# Minibinder variants against maize BUNDLE SHEATH DEFECTIVE 2

The target is the chloroplastic protein BUNDLE SHEATH DEFECTIVE 2 from Zea mays.

Target sequence: ATENDQSAKKHQKVKSILCQDCEGNGAIVCTKCEGNGVNSVDYFEGRFKAGSLCWLCRGKREILCGNCNGAGFLGGFLSTFDETAQ

Starting binder: SVHRIRRLLRLFKKLVERYHRRRSERTRREIIRVLDELERIVREEYSGDDRELLIAMLQELRKELSIASKESFNVMIQISYVFMRVVDEMN

Here is the predicted structure of the unmutated complex.
Amino acid sequence: ATENDQSAKKHQKVKSILCQDCEGNGAIVCTKCEGNGVNSVDYFEGRFKAGSLCWLCRGKREILCGNCNGAGFLGGFLSTFDETAQ
Amino acid sequence: SVHRIRRLLRLFKKLVERYHRRRSERTRREIIRVLDELERIVREEYSGDDRELLIAMLQELRKELSIASKESFNVMIQISYVFMRVVDEMN
């Protein structure tokens, strides 16, 4: 472990690296609705209908970034983070 | 059963996270084995529209694994959450 296990600090010595998956946003745009929050077409033979909430993001328009688990950057303090998106 | 599905989806998430951080053919094959087992359970224990939906979601996971972009890994994890939610609603 690094001696700089300082929680939430910005990381000069913690090796804070911008998360490449989300580029710091902590989330990515939902690829199934392209950020619209609703299905543009029927999915799964109409089980999830066009115009209804997106079957993947359920209207959130984005998906939590699992690489950084929402933090937007990578570092040691995130190794114990156990939060999951709905 | 629902408990077996939940355990397999937890393993799926761990394997997808591992594969995303370090690509290895062994990990990819383990992911495929988990998807195969999930499909086997679905075909044995579900029927009709419910079975078709769950199998189609598993096929979406296979497609995303074949793409394997950085977005694909997050999409796979999110699909697994939707899958588990749908299974919970069915039971």

All structures and outcomes here are computed predictions rather than measurements, and real binding may differ.

1. Does E52R+Q78N in the starting binder favour binding or disfavour it? It is predicted to disfavour it. Binder Arg52 brings a positive charge beside target Arg47, where Glu52 had no lasting contact, so repulsion is a plausible cause. Shortening binder Gln78 to Asn moves its hydrogen bond from the backbone of target Leu56 to that of Leu64. The start remains the incumbent, the best design so far, on which each new design is built.

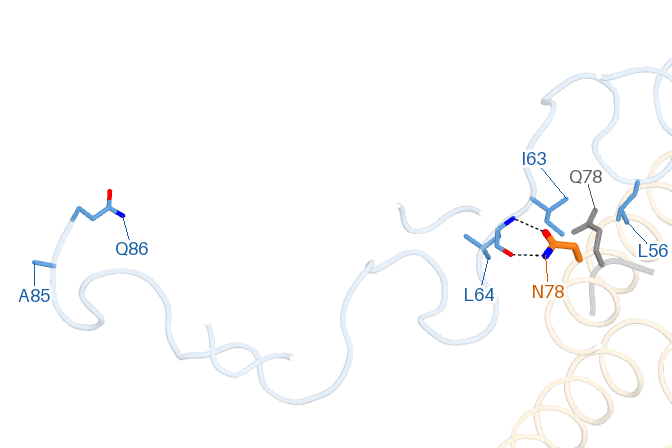
Q78N is shown near target Leu56, Ile63 and Leu64, with the old side chain gray, the new one orange and target residues blue. Throughout, dashed lines are the polar contacts of just the one model drawn; a bond that most other predictions lack is treated as absent in the text.

2. Does the binder bind better with R21Y+E60W+N74Q? No, it is predicted to bind far worse, with no reliable placement. In the incumbent, Glu60 on helix 3 forms a salt bridge with target Lys32, and Asn74 on helix 4 hydrogen-bonds to the backbone of target Gly66. Disturbing either could be costly, but the replacements cannot be judged separately.

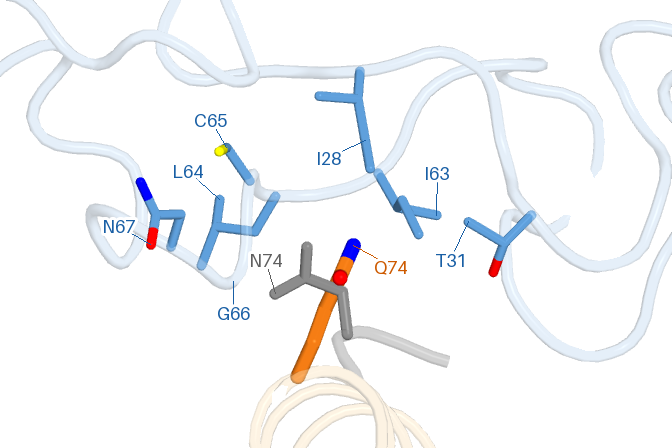
N74Q is shown with target Ile28, Cys65 and Gly66.

3. Does R21Y+E64W+K70S improve binding, or is it a liability? It is a severe predicted liability, leaving the binder's position uncertain. Tryptophan cannot keep binder Glu64's salt bridge to target Lys32, and serine is probably too short to reach target Gln20 and Asp21 as Lys70 does. R21Y, shared with design 2, is also a suspect, although Arg21 has no stable partner.

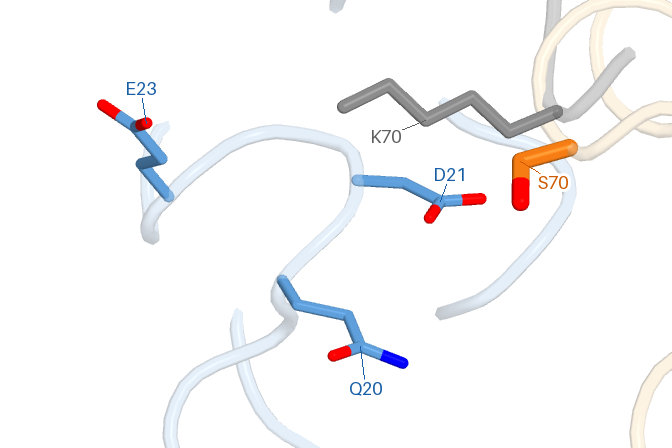
K70S is shown with target Gln20, Asp21 and Glu23.

4. Assume V82W+R85Y were introduced. Is binding predicted to drop? Yes, sharply. On helix 4, Val82 rests against target Leu56, whereas Trp82 hydrogen-bonds to that residue's backbone and leans on target Arg58. Binder Tyr85 removes a like-charge pairing with Arg58 but hardly reaches it. The bulky tryptophan may fit poorly where valine sits.

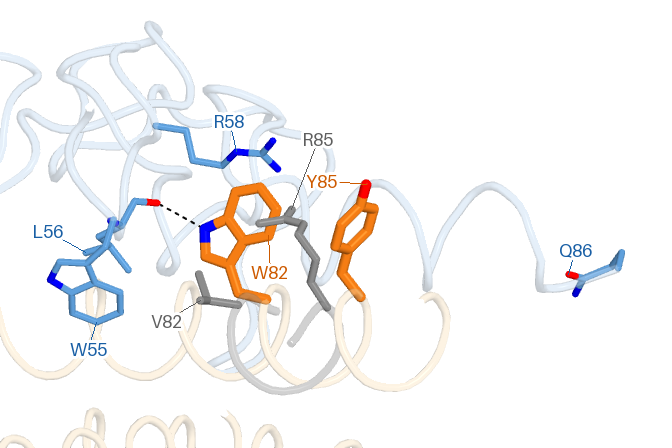
V82W+R85Y is shown with target Trp55, Leu56 and Arg58.

5. Does E71V+Q78V+I79H favour binding or disfavour it? The prediction slightly disfavours it. Along helix 4, Val71 keeps target Ile28 but loses Thr31, and His79 keeps target Trp55 but loses Leu56. Binder Val78 preserves packing against target Leu56 and Ile63 without glutamine's hydrogen bond. The surviving nonpolar contacts may limit the cost.

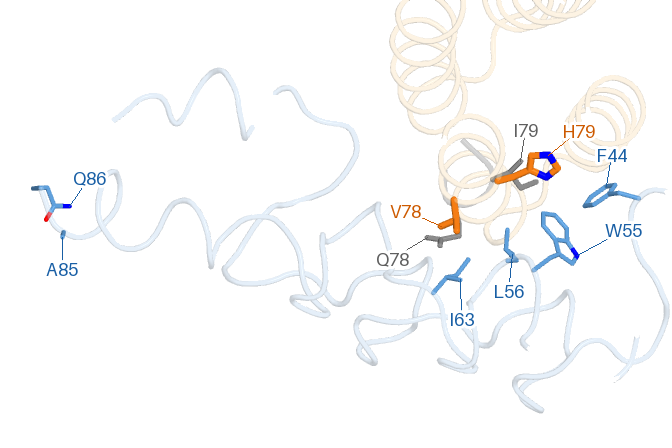
Q78V+I79H is shown with target Trp55, Leu56 and Ile63.

6. Does the binder bind better with I32R+A56D+Q78N? No, predicted binding is about the same. Binder position 32, on helix 2, stays out of contact. Binder Asp56 touches target Phe44 as alanine does, but puts a negative charge near Glu45. A new salt bridge from binder Asp50 to target Arg47 may compensate, as may Asn78's bond to the target's Leu64 backbone.

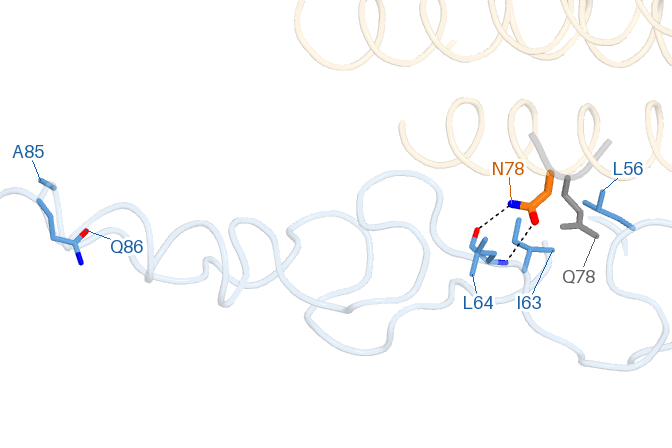
Q78N is shown with target Leu56, Ile63 and Leu64.

7. Does R21L+Q78I improve binding, or is it a liability? It is a large liability in the prediction, which finds no trustworthy arrangement. Isoleucine cannot supply binder Gln78's hydrogen bond, but neither can valine in design 5, which suffers only slightly. Isoleucine's extra bulk or the loss of binder Arg21 might matter; the contacts do not settle it.

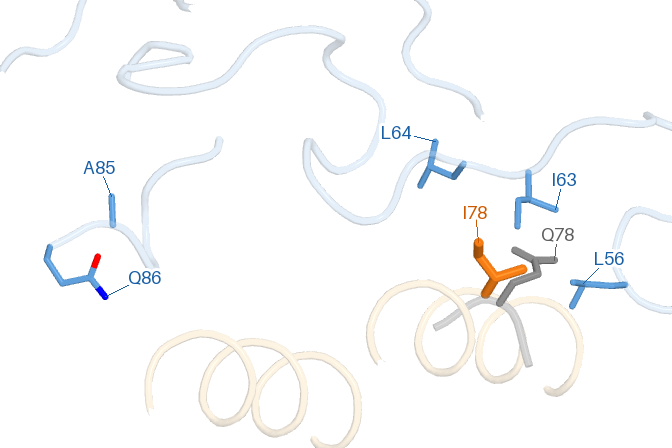
Q78I is shown with target Leu56, Ile63 and Leu64.

8. Assume K13R+A56L+Q78N were introduced. Is binding predicted to drop? No, it is predicted to stay level. Binder Leu56 extends alanine's contact with target Phe44 to Glu45, and Asn78 again bonds to the target's Leu64 backbone, while binder position 13 remains unengaged. Binder His20 and Lys70 lose interactions around target Asp21, perhaps cancelling any gain.

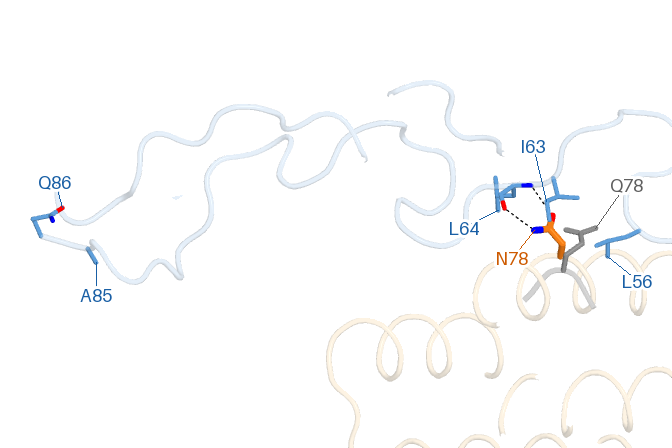
Q78N appears beside target Leu56, Ile63 and Leu64.

9. Does L53M+M57V favour binding or disfavour it? Neither, the prediction suggests. On helix 3, the longer Met53 picks up target Phe48 as the shorter Val57 lets it go, and both still touch target Phe44. This aromatic patch seems to accept either way of covering it with nonpolar side chains.

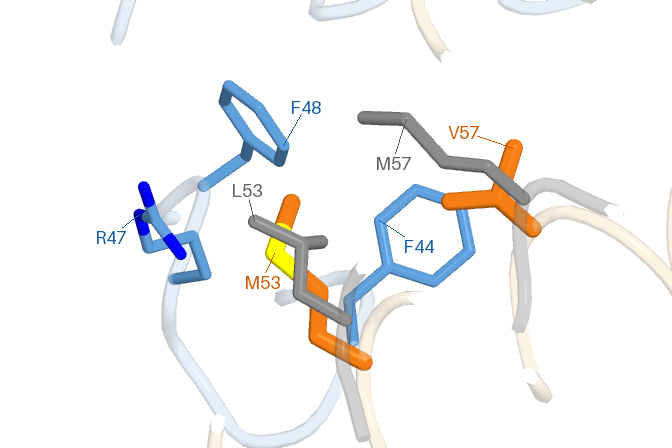
L53M+M57V is shown with target Phe44, Arg47 and Phe48.

10. Does the binder bind better with E17M+Q78N? Yes, it is predicted to, and this design becomes the incumbent. On helix 1, Met17 lies against target Gly66 and Asn67, where Glu17 had no regular partner, and nearby Arg21 gains a hydrogen bond to Asn67. Binder Asn78 bonds to the target's Leu64 backbone. Earlier designs containing Q78N bring no gain, which hints at Met17, though neither replacement is tested alone.

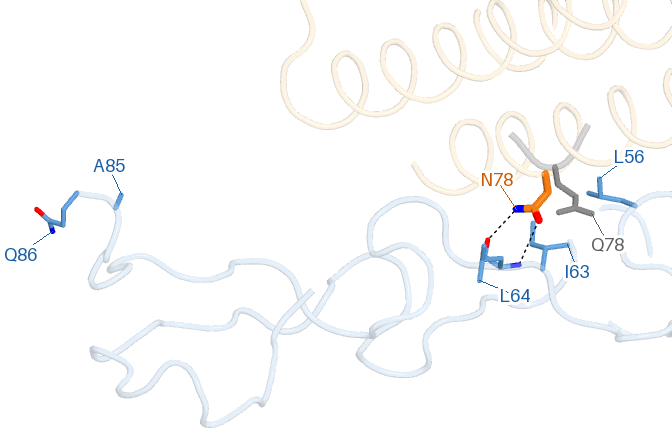
Q78N is drawn among target Leu56, Ile63 and Leu64.

11. Does R21S+L53S+N74F improve binding, or is it a liability? Neither; it is predicted to be neutral and is not kept. Binder Phe74 trades asparagine's hydrogen bonds for broad packing that includes target Ile28, Ile63 and Leu64. Binder Ser21 gives up target Asn67, and Ser53 swaps packing against target Phe44 for a bond to its backbone. Gains and losses plausibly balance.

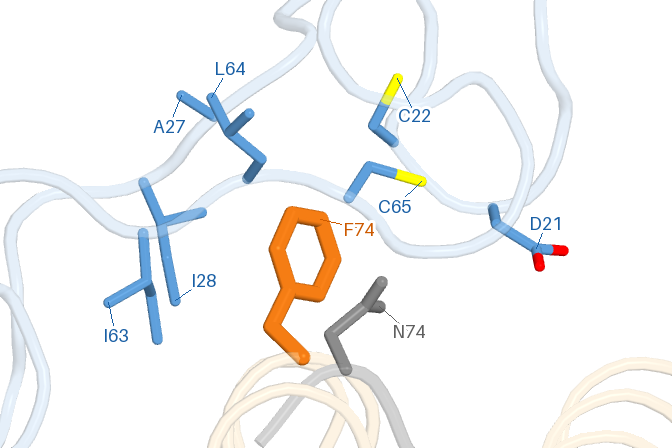
N74F is shown with target Asp21, Ile28, Ile63 and Leu64.

12. Assume R21Q+L53Y+I77S were introduced. Is binding predicted to drop? Yes, it is. Binder Gln21 lacks arginine's hydrogen bonds to target Asn67, Tyr53 leaves target Phe44 for Glu45, and Ser77 only grazes target Gly66, which isoleucine covers. Each replacement loosens a different contact, so any of them could contribute.

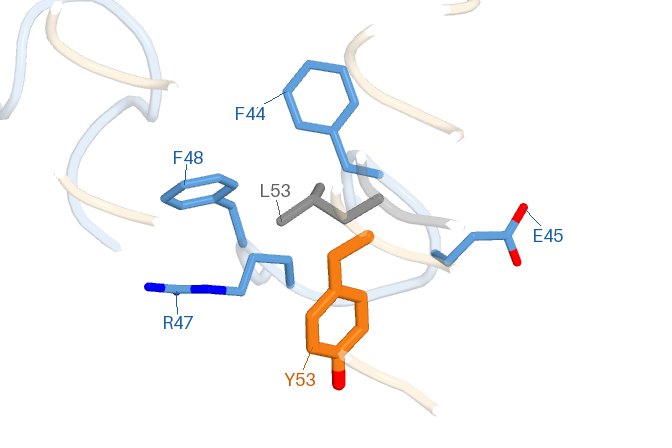
L53Y is shown with target Phe44, Glu45 and Arg47.

13. Does K13R+H20R+R85A favour binding or disfavour it? Neither, as modelled, so the incumbent stands. Binder Arg20 turns histidine's hydrogen bond with target Asp21 into a salt bridge, while position 13 stays marginal. Binder Ala85 removes the like charge beside target Arg58 but also most of the packing there, which may offset the electrostatic benefits.

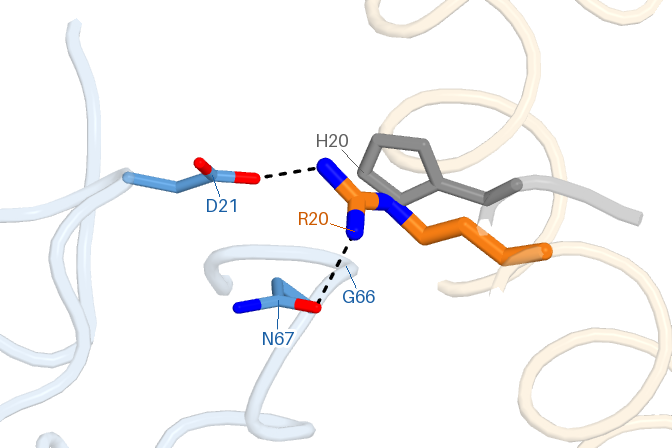
H20R is shown with target Asp21, Gly66 and Asn67.

14. Does the binder bind better with M17D+M57D? No, predicted binding is much worse, and no dependable complex emerges. The incumbent's Met17 covers target Gly66 and Asn67, and its Met57 covers target Phe44 and Phe48. Short, charged aspartate is costly to bury and probably suits the aromatic patch especially badly, though either replacement could be responsible.

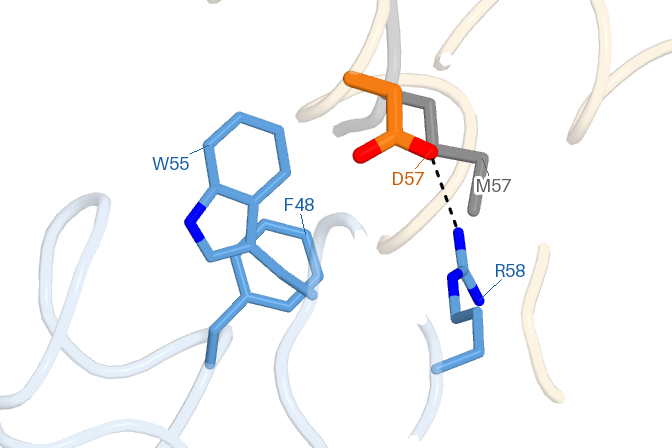
M57D is shown with target Phe48, Trp55 and Arg58, with the old binder superimposed on the new pose.

15. Does E71K+R85W improve binding, or is it a liability? It improves predicted binding, and both replacements join the incumbent. Binder Trp85 keeps the packing against target Arg58 without arginine's repulsion, and aromatic rings generally pair well with guanidinium groups. Binder Lys71 touches target Thr31 as glutamate did, while Asn78 and Tyr81 gain contact with target Leu64. Trp85 offers the readier explanation, but its effect is not isolated.

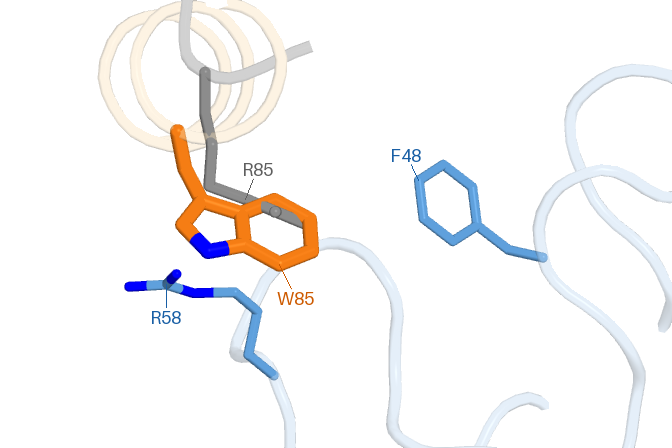
R85W is shown with target Phe48 and Arg58.

16. Assume A56W+I77T+Y81L were introduced. Is binding predicted to drop? Yes, a drop is expected. Binder Trp56 reaches beyond target Phe44 to Tyr43, Phe48 and Trp55, but binder Met57 loses Phe44 and Asp50 loses its salt bridge to target Arg47. Binder Thr77 still meets target Gly66, while Leu81 forfeits tyrosine's hydrogen bond to target Asn69. The losses apparently outweigh the added aromatic contact.

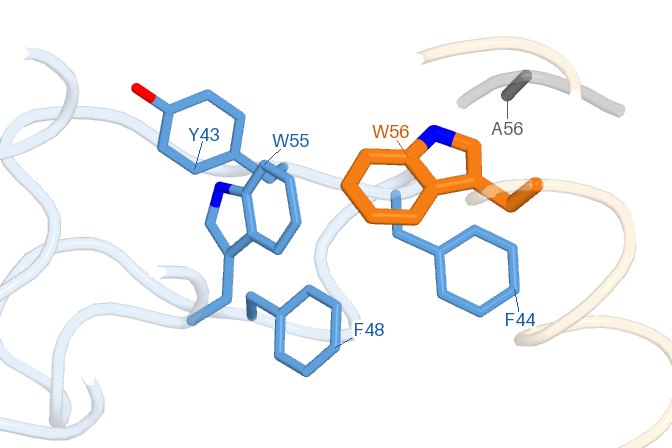
A56W is shown with target Tyr43, Phe44, Phe48 and Trp55.

17. Does K13R+K14R+A56L favour binding or disfavour it? It is predicted to favour it slightly, making this design the incumbent. Binder Leu56 touches target Phe44 and Glu45, where alanine reaches only Phe44. On helix 1, Arg13 and Arg14 merely brush target Asn69 and Asp82, respectively. Leucine's added packing may help, but design 8 also contains it and stays level, so any benefit seems small or dependent on context.

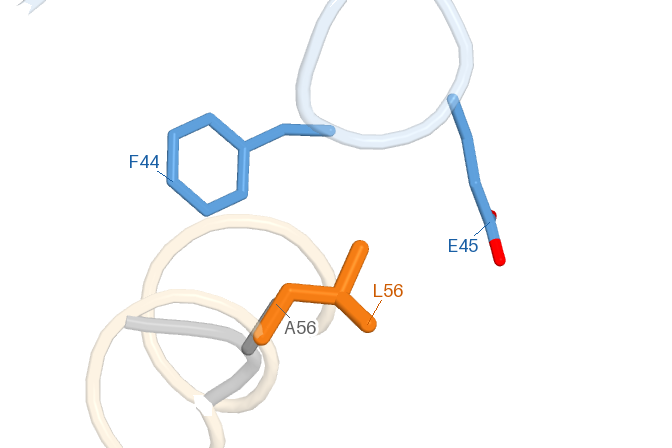
A56L is shown with target Phe44 and Glu45.

Design 17 is the best overall. It carries K13R+K14R+E17M+A56L+E71K+Q78N+R85W and is predicted to bind far better than the start, with a confidently modelled interface.

Final binder: SVHRIRRLLRLFRRLVMRYHRRRSERTRREIIRVLDELERIVREEYSGDDRELLILMLQELRKELSIASKKSFNVMINISYVFMWVVDEMN

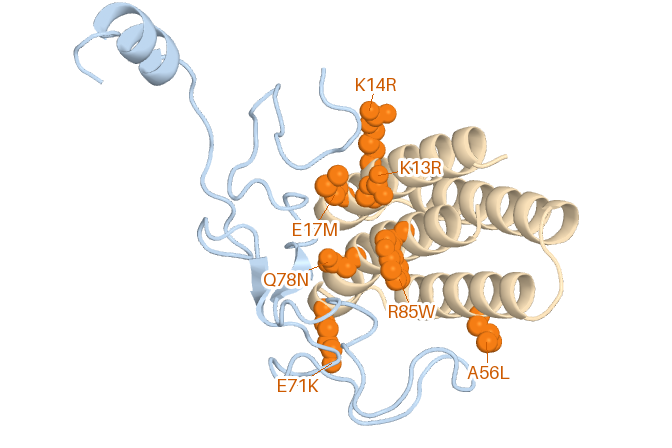
The whole final complex is shown with the target pale blue, the binder pale orange and side chains that differ from the start as orange spheres.

The predictions favour a binder whose helix 3 covers target Phe44 and Phe48 with moderately sized nonpolar side chains at positions 53, 56 and 57. These are flanked by binder Asp50 and Glu60, which pair with target Arg47 and Lys32. On helix 1, they favour Met17 near target Asn69 and a hydrogen-bond donor at position 20 for target Asp21.

On helix 4, the favoured pattern has Asn74 and Asn78 bonding to the target backbone at Gly66 and Leu64, although phenylalanine at 74 is tolerated in one combination. Binder Ile77, Ile79 and Val82 supply nonpolar packing, Tyr81 bonds to target Asn69, and Trp85 lies against target Arg58.

Because the replacements come in groups, the warnings are tentative. The predictions disfavour designs that put aspartate at binder positions 17 and 57, tryptophan at 56, 60, 64 or 82, or a positive charge at 52 beside target Arg47.